User: The target is an HTH gntR-type domain-containing protein from Bacillales, and the site is a mostly helical stretch of its surface. The binder is a 65-residue minibinder.

Target sequence: MDRIRDRIYDRLRADILELRLEPGRYLSEKELTDMLGVSRSPLREALVRLAQEELIETVPQKGSFVSRIDRRHVEEARFVREALETAIVREACRQSSRELSLTLKNLISLQELAASEHNLSRFLDIDDEFHRAIAYACGKQRTWRLLQQMNTHYYRLRRLRLSDDPDWMIILEQHRGIADAIAARDAERAERLMKEHLGRMLIEIGTLAAKYPHYFA

Starting binder: RILTPKEKERKAQMEYYYNFAKKAHDEAVAKYKASGIDDGKKAQKYKKIQDNLDEMQRHIDALDA

Co-folded model of the target and the binder:
Amino acid sequence: MDRIRDRIYDRLRADILELRLEPGRYLSEKELTDMLGVSRSPLREALVRLAQEELIETVPQKGSFVSRIDRRHVEEARFVREALETAIVREACRQSSRELSLTLKNLISLQELAASEHNLSRFLDIDDEFHRAIAYACGKQRTWRLLQQMNTHYYRLRRLRLSDDPDWMIILEQHRGIADAIAARDAERAERLMKEHLGRMLIEIGTLAAKYPHYFA
Amino acid sequence: RILTPKEKERKAQMEYYYNFAKKAHDEAVAKYKASGIDDGKKAQKYKKIQDNLDEMQRHIDALDA
Repeated sequence: MDRIRDRIYDRLRADILELRLEPGRYLSEKELTDMLGVSRSPLREALVRLAQEELIETVPQKGSFVSRIDRRHVEEARFVREALETAIVREACRQSSRELSLTLKNLISLQELAASEHNLSRFLDIDDEFHRAIAYACGKQRTWRLLQQMNTHYYRLRRLRLSDDPDWMIILEQHRGIADAIAARDAERAERLMKEHLGRMLIEIGTLAAKYPHYFA
Repeated sequence: RILTPKEKERKAQMEYYYNFAKKAHDEAVAKYKASGIDDGKKAQKYKKIQDNLDEMQRHIDALDA
């Protein structure tokens, strides 16, 4: 099922996106091969895939580094995400079903529990599943996978911002509104709420860059 | 009965989210019970999630009928 290369890729990608491997960190192939118990060939293949997602940068004669968060990449990712996910929620309204409503209600309830436990990793995992479920219900699985590749700097910014800001309740309110609009088949409201929701994450990016200057490009 | 490709995909999506939600729910309930703290608001939320999971299971079962 999973190849060794795919397992290395998944693990490193998660470590980078969750800021366990911080932006700007040097990636020693020797350290990684020792830590993961793998040879250099499948590791290098995984690093090529990560570089294609702009999660690492290879600097000639210096090696590979976890990429710093690039604000232009984040801003363009927001643009693409808004364009695609607002179209997705309009389609979700057309294809609205009781099954999708139950799925979204459960995800929101679980996300609320994660917030009450201050579990950022669980909160963000569920956040991704909320958006994924909407896309998948409309048959937009390939679109969702494209977004995952384009949003890597956006996801790291999101984690950094939410770890710095303890009030996650606005996100839950926005998810409830979106789910309600889909259940009501109100495409105009669903689109507006999704746009507002996705745009909110970039608020105060300059303040974060000032606070964590070595994480930003 | 034999499901169409669309019905198979719909069922697989429902099963994915049922299993995701059930795993997360069971872990939360286990942690809550281990805490020893009686919180009526949390207990009500766990019941709501369980009721929704039960309904999701019925919809999954109906696809095979």

How do they fit together?

Model: All structures and outcomes here are computed predictions, untested by experiment. The binder's first helix lays Tyr17 and Phe20 against a target patch that includes Leu107 and Glu129. Its second helix runs along target Leu102, Asn106 and Leu113. Residues numbered up to 65 in this discussion are the binder's, and higher ones the target's. Each candidate is made from, and compared with, the incumbent, the best design so far.

User: What happens with p.Ala21Ile/p.Asn52Thr/p.Glu55Leu/p.Met56Tyr?

Model: It comes out behind in the prediction, so the start remains the incumbent. Ile21 fits more closely against target Asn106 and Leu110, and Tyr56 hydrogen-bonds to Thr103. However, the second helix loses Asn52's hydrogen bond to Asn106 and Glu55's salt bridge to Arg98, which may outweigh those gains.

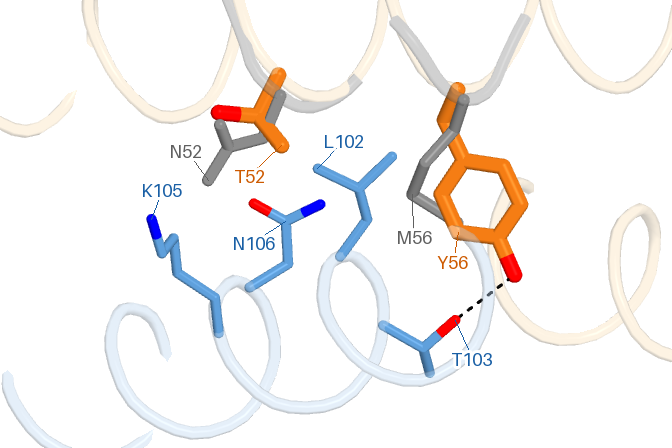
Binder p.Asn52Thr/p.Met56Tyr, with old side chains gray, new ones orange, and target Leu102, Thr103, Lys105 and Asn106 blue. In every panel, a dashed line is a polar contact in that particular model; the text goes by what most predictions agree on, which may be fewer bonds.

User: And p.Asn52Tyr alone?

Model: This candidate is predicted to bind more tightly and becomes the incumbent. Asn52 touches target Leu102 and hydrogen-bonds to Asn106, whereas tyrosine lies across Lys105, Asn106 and Ser109. The ring's broader surface plausibly repays the lost bond.

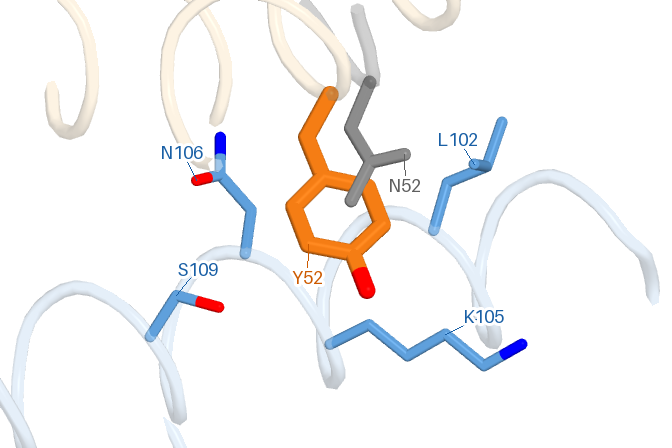
Binder p.Asn52Tyr beside target Leu102, Lys105, Asn106 and Ser109.

User: What about p.Glu9Lys/p.Phe20Lys, on the first helix?

Model: The pair is expected to reduce affinity sharply. Lys9 lacks the glutamate's hydrogen bond to target Gln141. Lys20 forms a salt bridge with Glu129 but abandons Leu107 and Ile126, and a surface charge pair is probably poor compensation for uncovering those hydrophobic side chains.

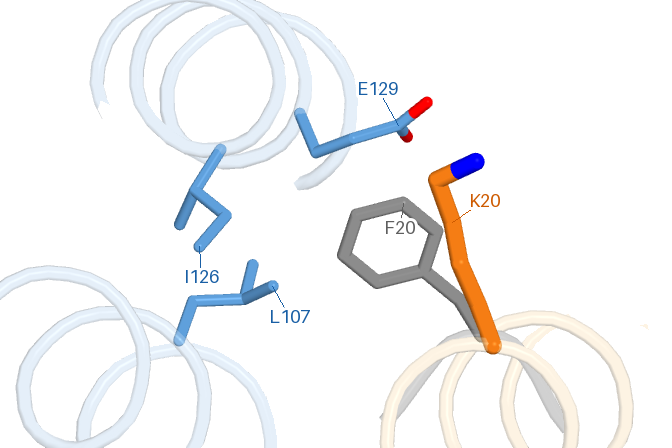
Binder p.Phe20Lys with target Leu107, Ile126 and Glu129.

User: How does p.Met56Leu fare?

Model: It is predicted to bind more weakly, so methionine stays. In the incumbent, this second-helix residue rests on target Asn106, while leucine meets Leu102 instead. Both side chains are hydrophobic, and the shift alone does not explain the loss.

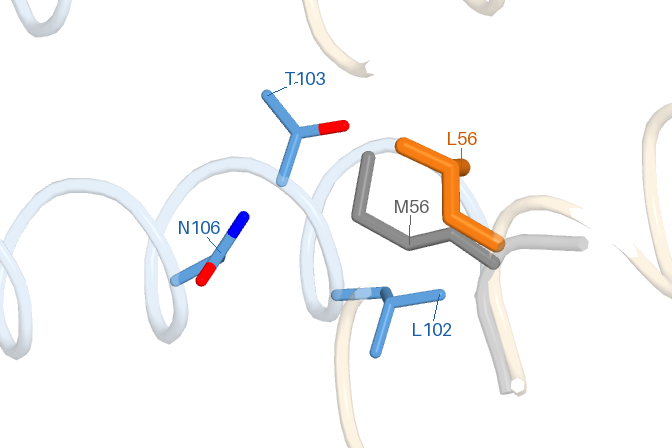
Binder p.Met56Leu near target Leu102, Thr103 and Asn106.

User: What does p.Gln13Asn/p.Tyr17Phe do?

Model: It is predicted to boost binding, and both substitutions carry forward. The shorter Asn13 keeps the hydrogen bond to the backbone of target Tyr136. Phe17 gives up the tyrosine's hydrogen bonds and its Leu107 contact, and nestles among Thr103, Glu129, Arg132, Ala133 and Tyr136. A plain ring may suit this pocket because burying a hydroxyl means stripping away its water, but neither substitution is assessed alone.

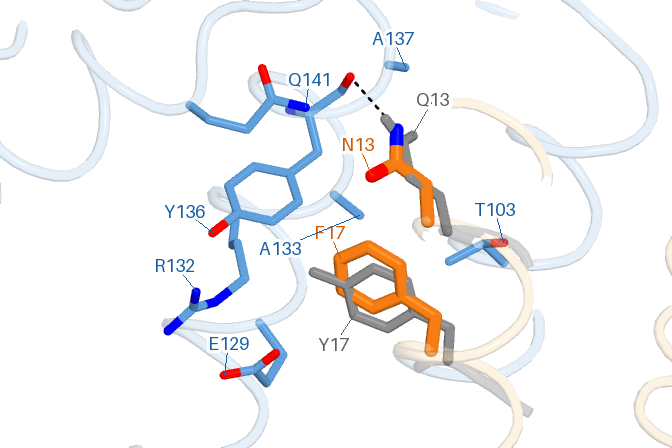
Binder p.Gln13Asn/p.Tyr17Phe among target Thr103, Glu129, Arg132, Ala133 and Tyr136.

User: And p.Phe20Gln/p.Tyr52Arg?

Model: This one falls behind the new incumbent in the prediction. Arg52 adds hydrogen bonds to target Asn106, Ser109 and the Lys105 backbone. Gln20, though, only grazes Glu129 and leaves Leu107 and Ile126, suggesting that the missing ring matters more than the added bonds.

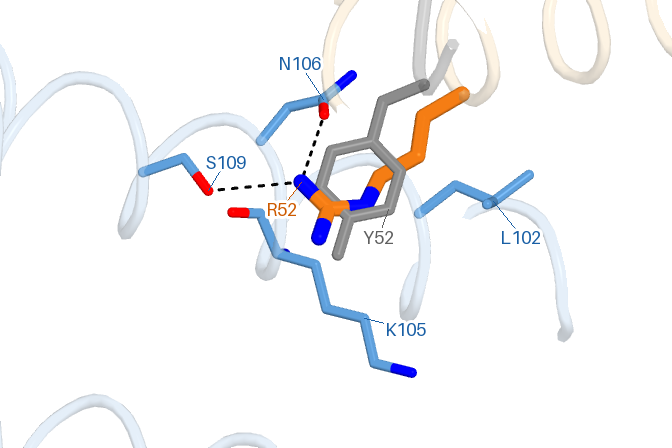
Binder p.Tyr52Arg alongside target Leu102, Lys105, Asn106 and Ser109.

User: What comes of p.Glu27Val/p.Ala28Glu/p.Leu53Val/p.Met56Gln?

Model: Predicted binding is much weaker. The salt bridge to target Arg122 passes from position 27 to Glu28, which also sits near Glu117, where like charges may repel. On the second helix, Val53 loses a faint touch on Asn106, and Gln56 lets go of Leu102 and Asn106. A new salt bridge from binder Lys42 to Glu117 does not rescue the candidate.

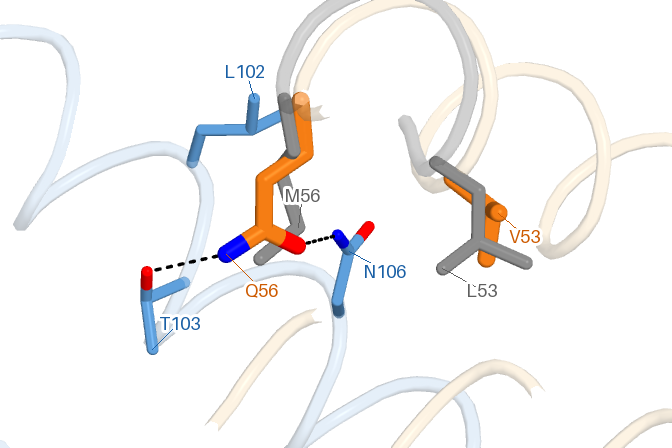
Binder p.Leu53Val/p.Met56Gln with target Leu102, Thr103 and Asn106.

User: How about p.Arg10Pro/p.His59Asn?

Model: It comes out about level in the prediction, and the incumbent stays. Pro10 trades a salt bridge with target Glu99 for contact with Ala133 and Tyr136. Asn59 leaves Arg98 and Glu99 and hydrogen-bonds to Asn106. The whole binder sits differently, so these are more than local exchanges.

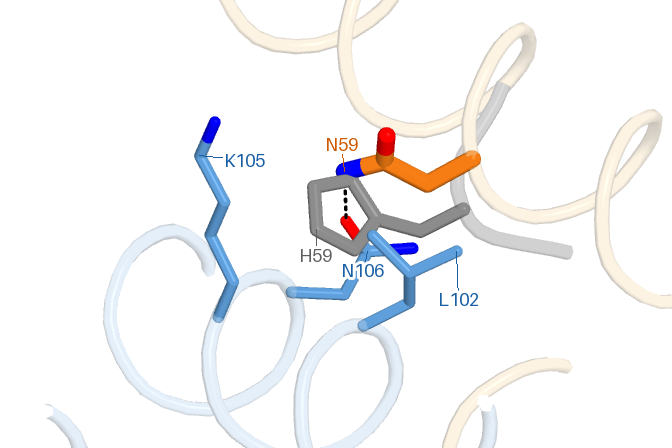
Binder p.His59Asn near target Leu102, Lys105 and Asn106, with the old binder overlaid on the new pose.

User: What of p.Glu9Phe/p.Asn13His/p.Phe20Ala/p.Leu53Ser?

Model: These are predicted to diminish binding greatly. The binder cannot be placed reliably, so its new contacts are unknown. The substitutions remove the side chains that hydrogen-bond to target Gln141 and Tyr136, along with the ring covering Leu107 and Ile126, but the blame cannot be apportioned.

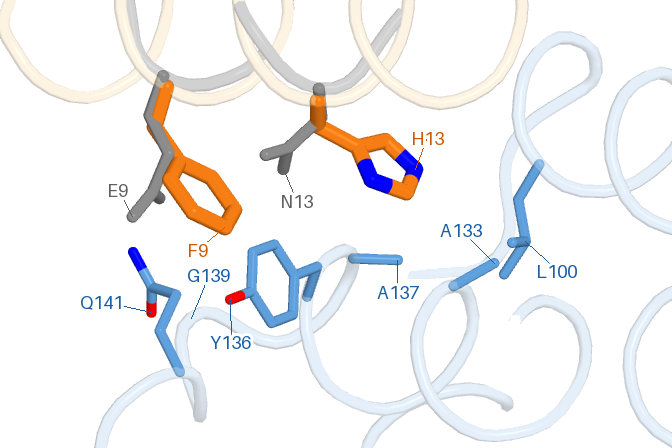
Binder p.Glu9Phe/p.Asn13His with target Ala133, Tyr136, Gly139 and Gln141.

User: And p.Tyr16Lys/p.Glu27Tyr/p.Ala28Arg/p.Leu63Ile?

Model: It lands far behind in the prediction, again without a trustworthy arrangement on the target. In the incumbent, Tyr16 hydrogen-bonds to target Glu129 and leans on Arg132, while Glu27 pairs with Arg122. Replacing them and adding positive charge near those arginines could be costly, though that is conjecture.

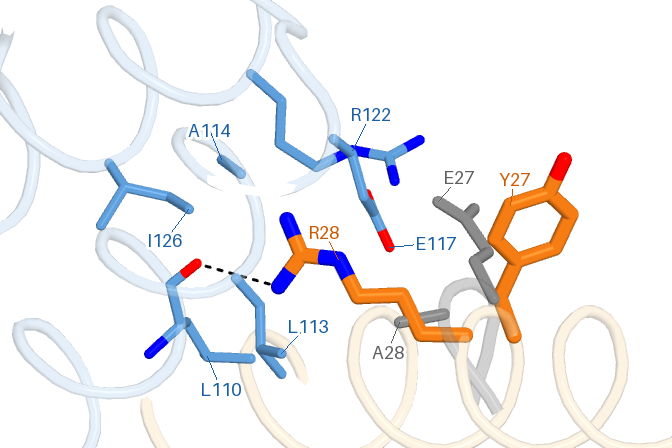
Binder p.Glu27Tyr/p.Ala28Arg with target Leu110, Leu113, Glu117 and Arg122.

User: What happens with p.Phe20Tyr/p.Tyr46Leu/p.Tyr52Asn/p.His59Leu?

Model: The set is expected to enhance affinity, and this candidate takes over as incumbent. Tyr20 keeps the ring's contacts with target Leu107, Ile126 and Glu129, and its hydroxyl reaches Asp125. On the second helix, Leu46 has less contact with Leu113, the restored Asn52 hydrogen-bonds to Asn106 again, and Leu59 stays against Arg98 and Glu99. Elsewhere, binder Lys31 pairs with Glu117, and Ile49 gains a backbone hydrogen bond to Asn106. The credit belongs to the group.

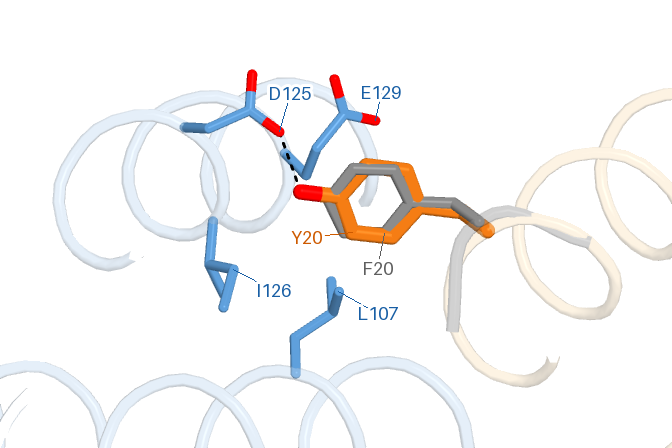
Binder p.Phe20Tyr beside target Leu107, Asp125, Ile126 and Glu129.

User: How does p.Tyr20Asn/p.Ala24Gly/p.Lys48Glu/p.Ile49Val compare?

Model: Weaker binding is predicted. Asn20 hydrogen-bonds to target Glu129 but no longer reaches Leu107, Asp125 or Ile126. Gly24 and Val49 draw back from Leu110, and binder Glu27 loses its salt bridge, while position 48 stays marginal. The smaller side chains probably leave the target's hydrophobic surface less well covered.

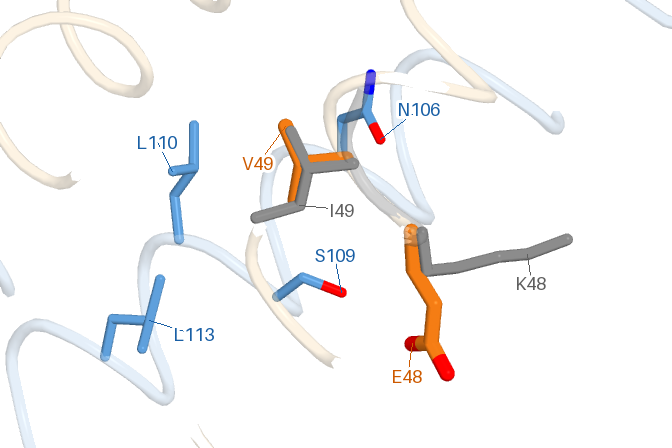
Binder p.Lys48Glu/p.Ile49Val near target Asn106, Ser109, Leu110 and Leu113.

User: What about p.Phe17Ile/p.Leu53Val?

Model: It is predicted to bind far more weakly. Ile17 touches target Thr103 and Leu107 but loses Arg132, Ala133 and Tyr136, so a branched side chain seems unable to stand in for the ring. Val53, like leucine, just brushes Asn106. Binder Lys31 and Lys45 also lose their salt bridges, and either substitution may contribute.

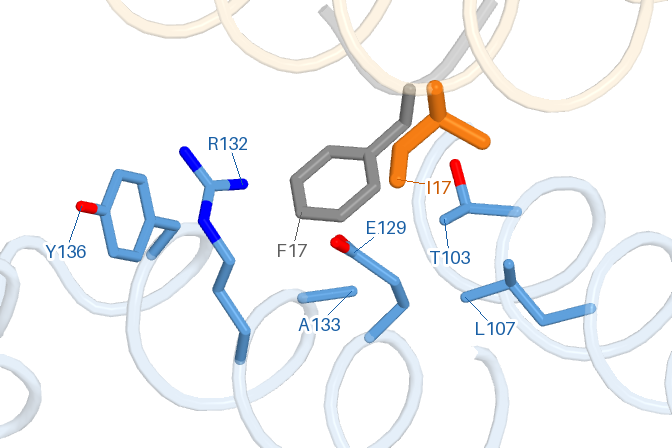
Binder p.Phe17Ile among target Thr103, Leu107, Arg132, Ala133 and Tyr136.

User: And p.Ala28Val?

Model: Predicted affinity is essentially unchanged, so alanine stays. Alanine skims target Leu113, and valine adds only glancing contact with Glu117 and Arg122. This first-helix position appears too peripheral for a little extra bulk to matter.

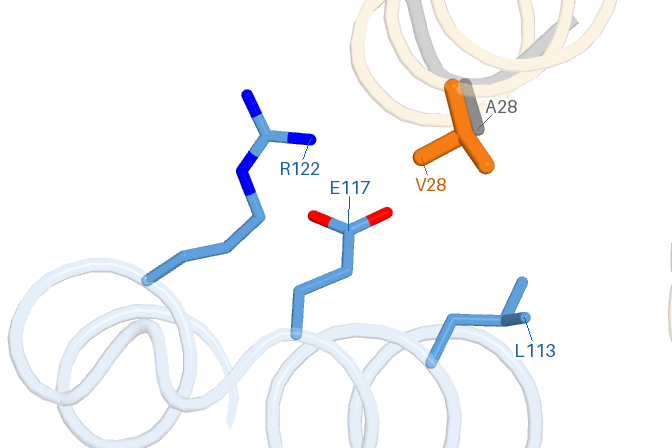
Binder p.Ala28Val facing target Leu113, Glu117 and Arg122.

User: What does p.Glu9Thr/p.Asn13Phe/p.Met14Asn/p.Tyr20His do?

Model: A large reduction in affinity is expected. Phe13 spreads over a patch including target Leu100, Ala133 and Ala137, and Asn14 keeps contact with Glu99. But the hydrogen bonds to Gln141 and the Tyr136 backbone disappear, His20 hardly reaches the target, and binder Tyr16 turns from Glu129 to Arg132. The added packing apparently cannot cover these losses.

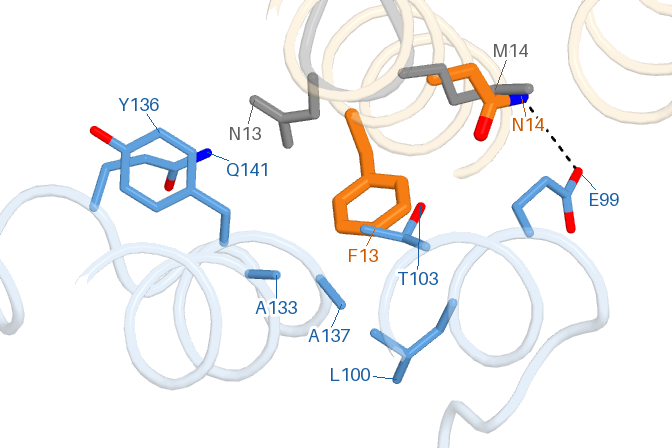
Binder p.Asn13Phe/p.Met14Asn with target Glu99, Leu100, Ala133, Tyr136 and Ala137.

User: How about p.Phe17Ser/p.Tyr20Leu?

Model: The prediction puts it far behind. Ser17 offers a hydrogen bond to target Glu129 in place of the ring's broad packing. Leu20 also meets only Glu129, missing Leu107, Asp125 and Ile126. Hydrophobicity alone may be insufficient at position 20, although both rings are removed together here.

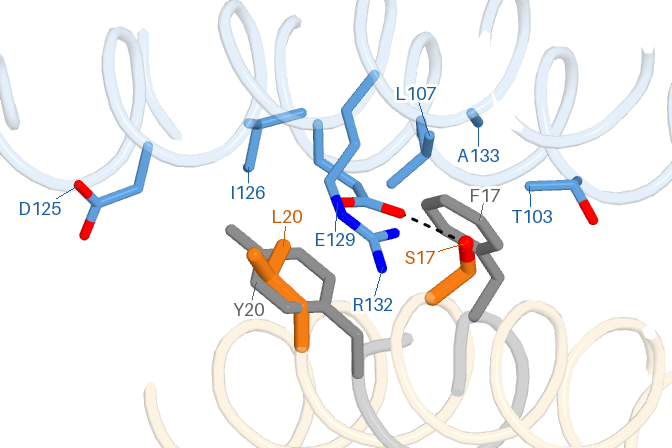
Binder p.Phe17Ser/p.Tyr20Leu near target Thr103, Leu107, Ile126, Glu129 and Ala133.

User: And p.Tyr20Phe/p.Ala21Leu/p.Lys45Met/p.Met56Ile?

Model: It is predicted to bind about as tightly as the incumbent, which keeps its place. Phe20 preserves the ring packing without the bond to target Asp125, Leu21 fills in against Thr103, Asn106 and Leu107, and position 56 moves from Glu99 to Leu102. Met45 cannot form the salt bridge to Glu112, and binder Glu9 and Arg10 lose their polar links. Gains and losses may cancel.

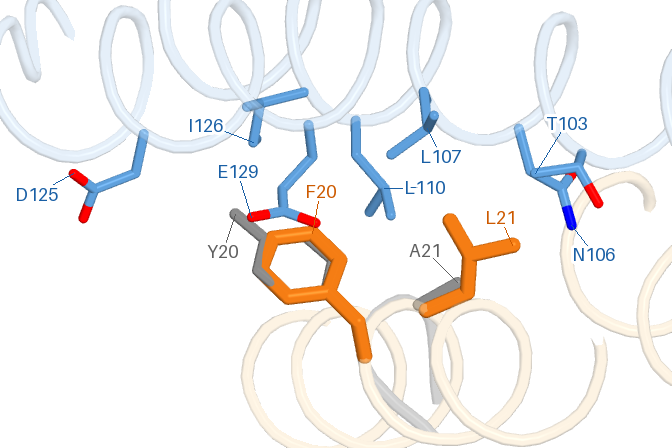
Binder p.Tyr20Phe/p.Ala21Leu beside target Thr103, Asn106, Leu107, Asp125 and Ile126.

User: What does p.Leu53Val do by itself?

Model: It is expected to diminish binding, so leucine stays. Either residue makes only slight contact with target Asn106, but with valine, binder Ile49 loses its packing and backbone hydrogen bond there. Leu53 may therefore act indirectly, helping to position the second helix.

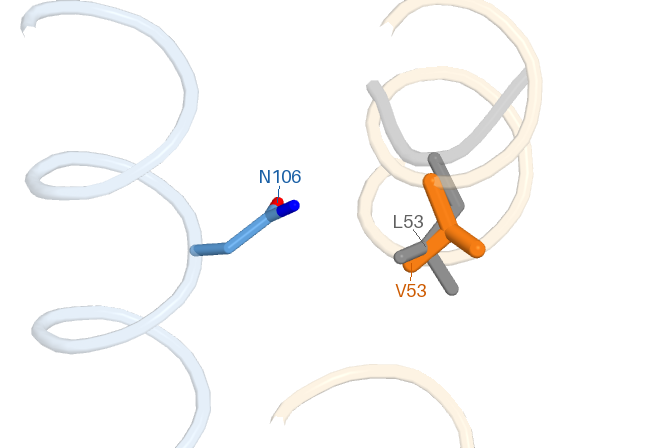
Binder p.Leu53Val next to target Asn106.

User: Which design is best overall?

Model: The incumbent carrying p.Gln13Asn/p.Tyr17Phe/p.Phe20Tyr/p.Tyr46Leu/p.His59Leu, with position 52 back at its original asparagine. It is predicted to bind far more tightly than the start, and its interface is modelled with confidence.

Its sequence: RILTPKEKERKANMEYFYNYAKKAHDEAVAKYKASGIDDGKKAQKLKKIQDNLDEMQRLIDALDA

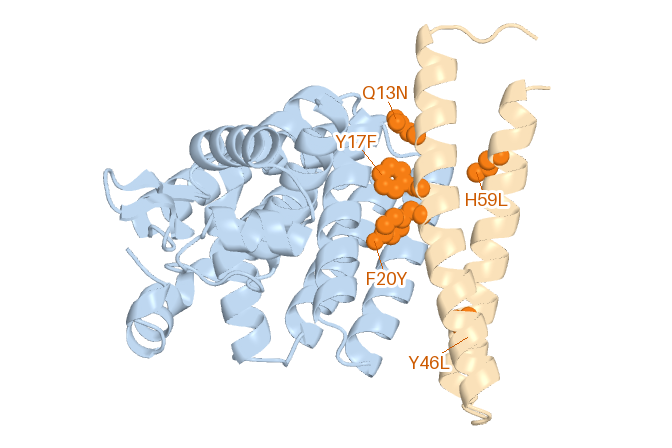
The whole final complex, with the target pale blue, the binder pale orange and side chains that differ from the start as orange spheres.

User: So what does this target want from a binder?

Model: The predictions favor six-membered aromatic rings at the center of the first helix: phenylalanine at 17, against target Thr103, Arg132, Ala133 and Tyr136, and tyrosine or phenylalanine at 20, over Leu107 and Ile126. Around them, the favored design has hydrogen bonds from binder Glu9 to Gln141, Asn13 to the Tyr136 backbone, and Tyr16 to Glu129.

On the second helix, they favor hydrophobic Ile49 over target Leu110, with Leu53 and Met56 retained, since even conservative swaps at those two positions can lower predicted affinity. Position 52 can meet Asn106 with either an amide or a tyrosine ring. Complementary charges line the rim, where binder Arg10, Glu27, Lys31, Lys45 and Glu55 pair with target Glu99, Arg122, Glu117, Glu112 and Arg98, respectively.

The predictions disfavor isoleucine or serine at 17, small, aliphatic or strongly polar residues at 20, and possibly an acid near target Glu117, though this evidence comes from combined substitutions. In these candidates, extra hydrogen bonds or salt bridges never make up for losing a central ring.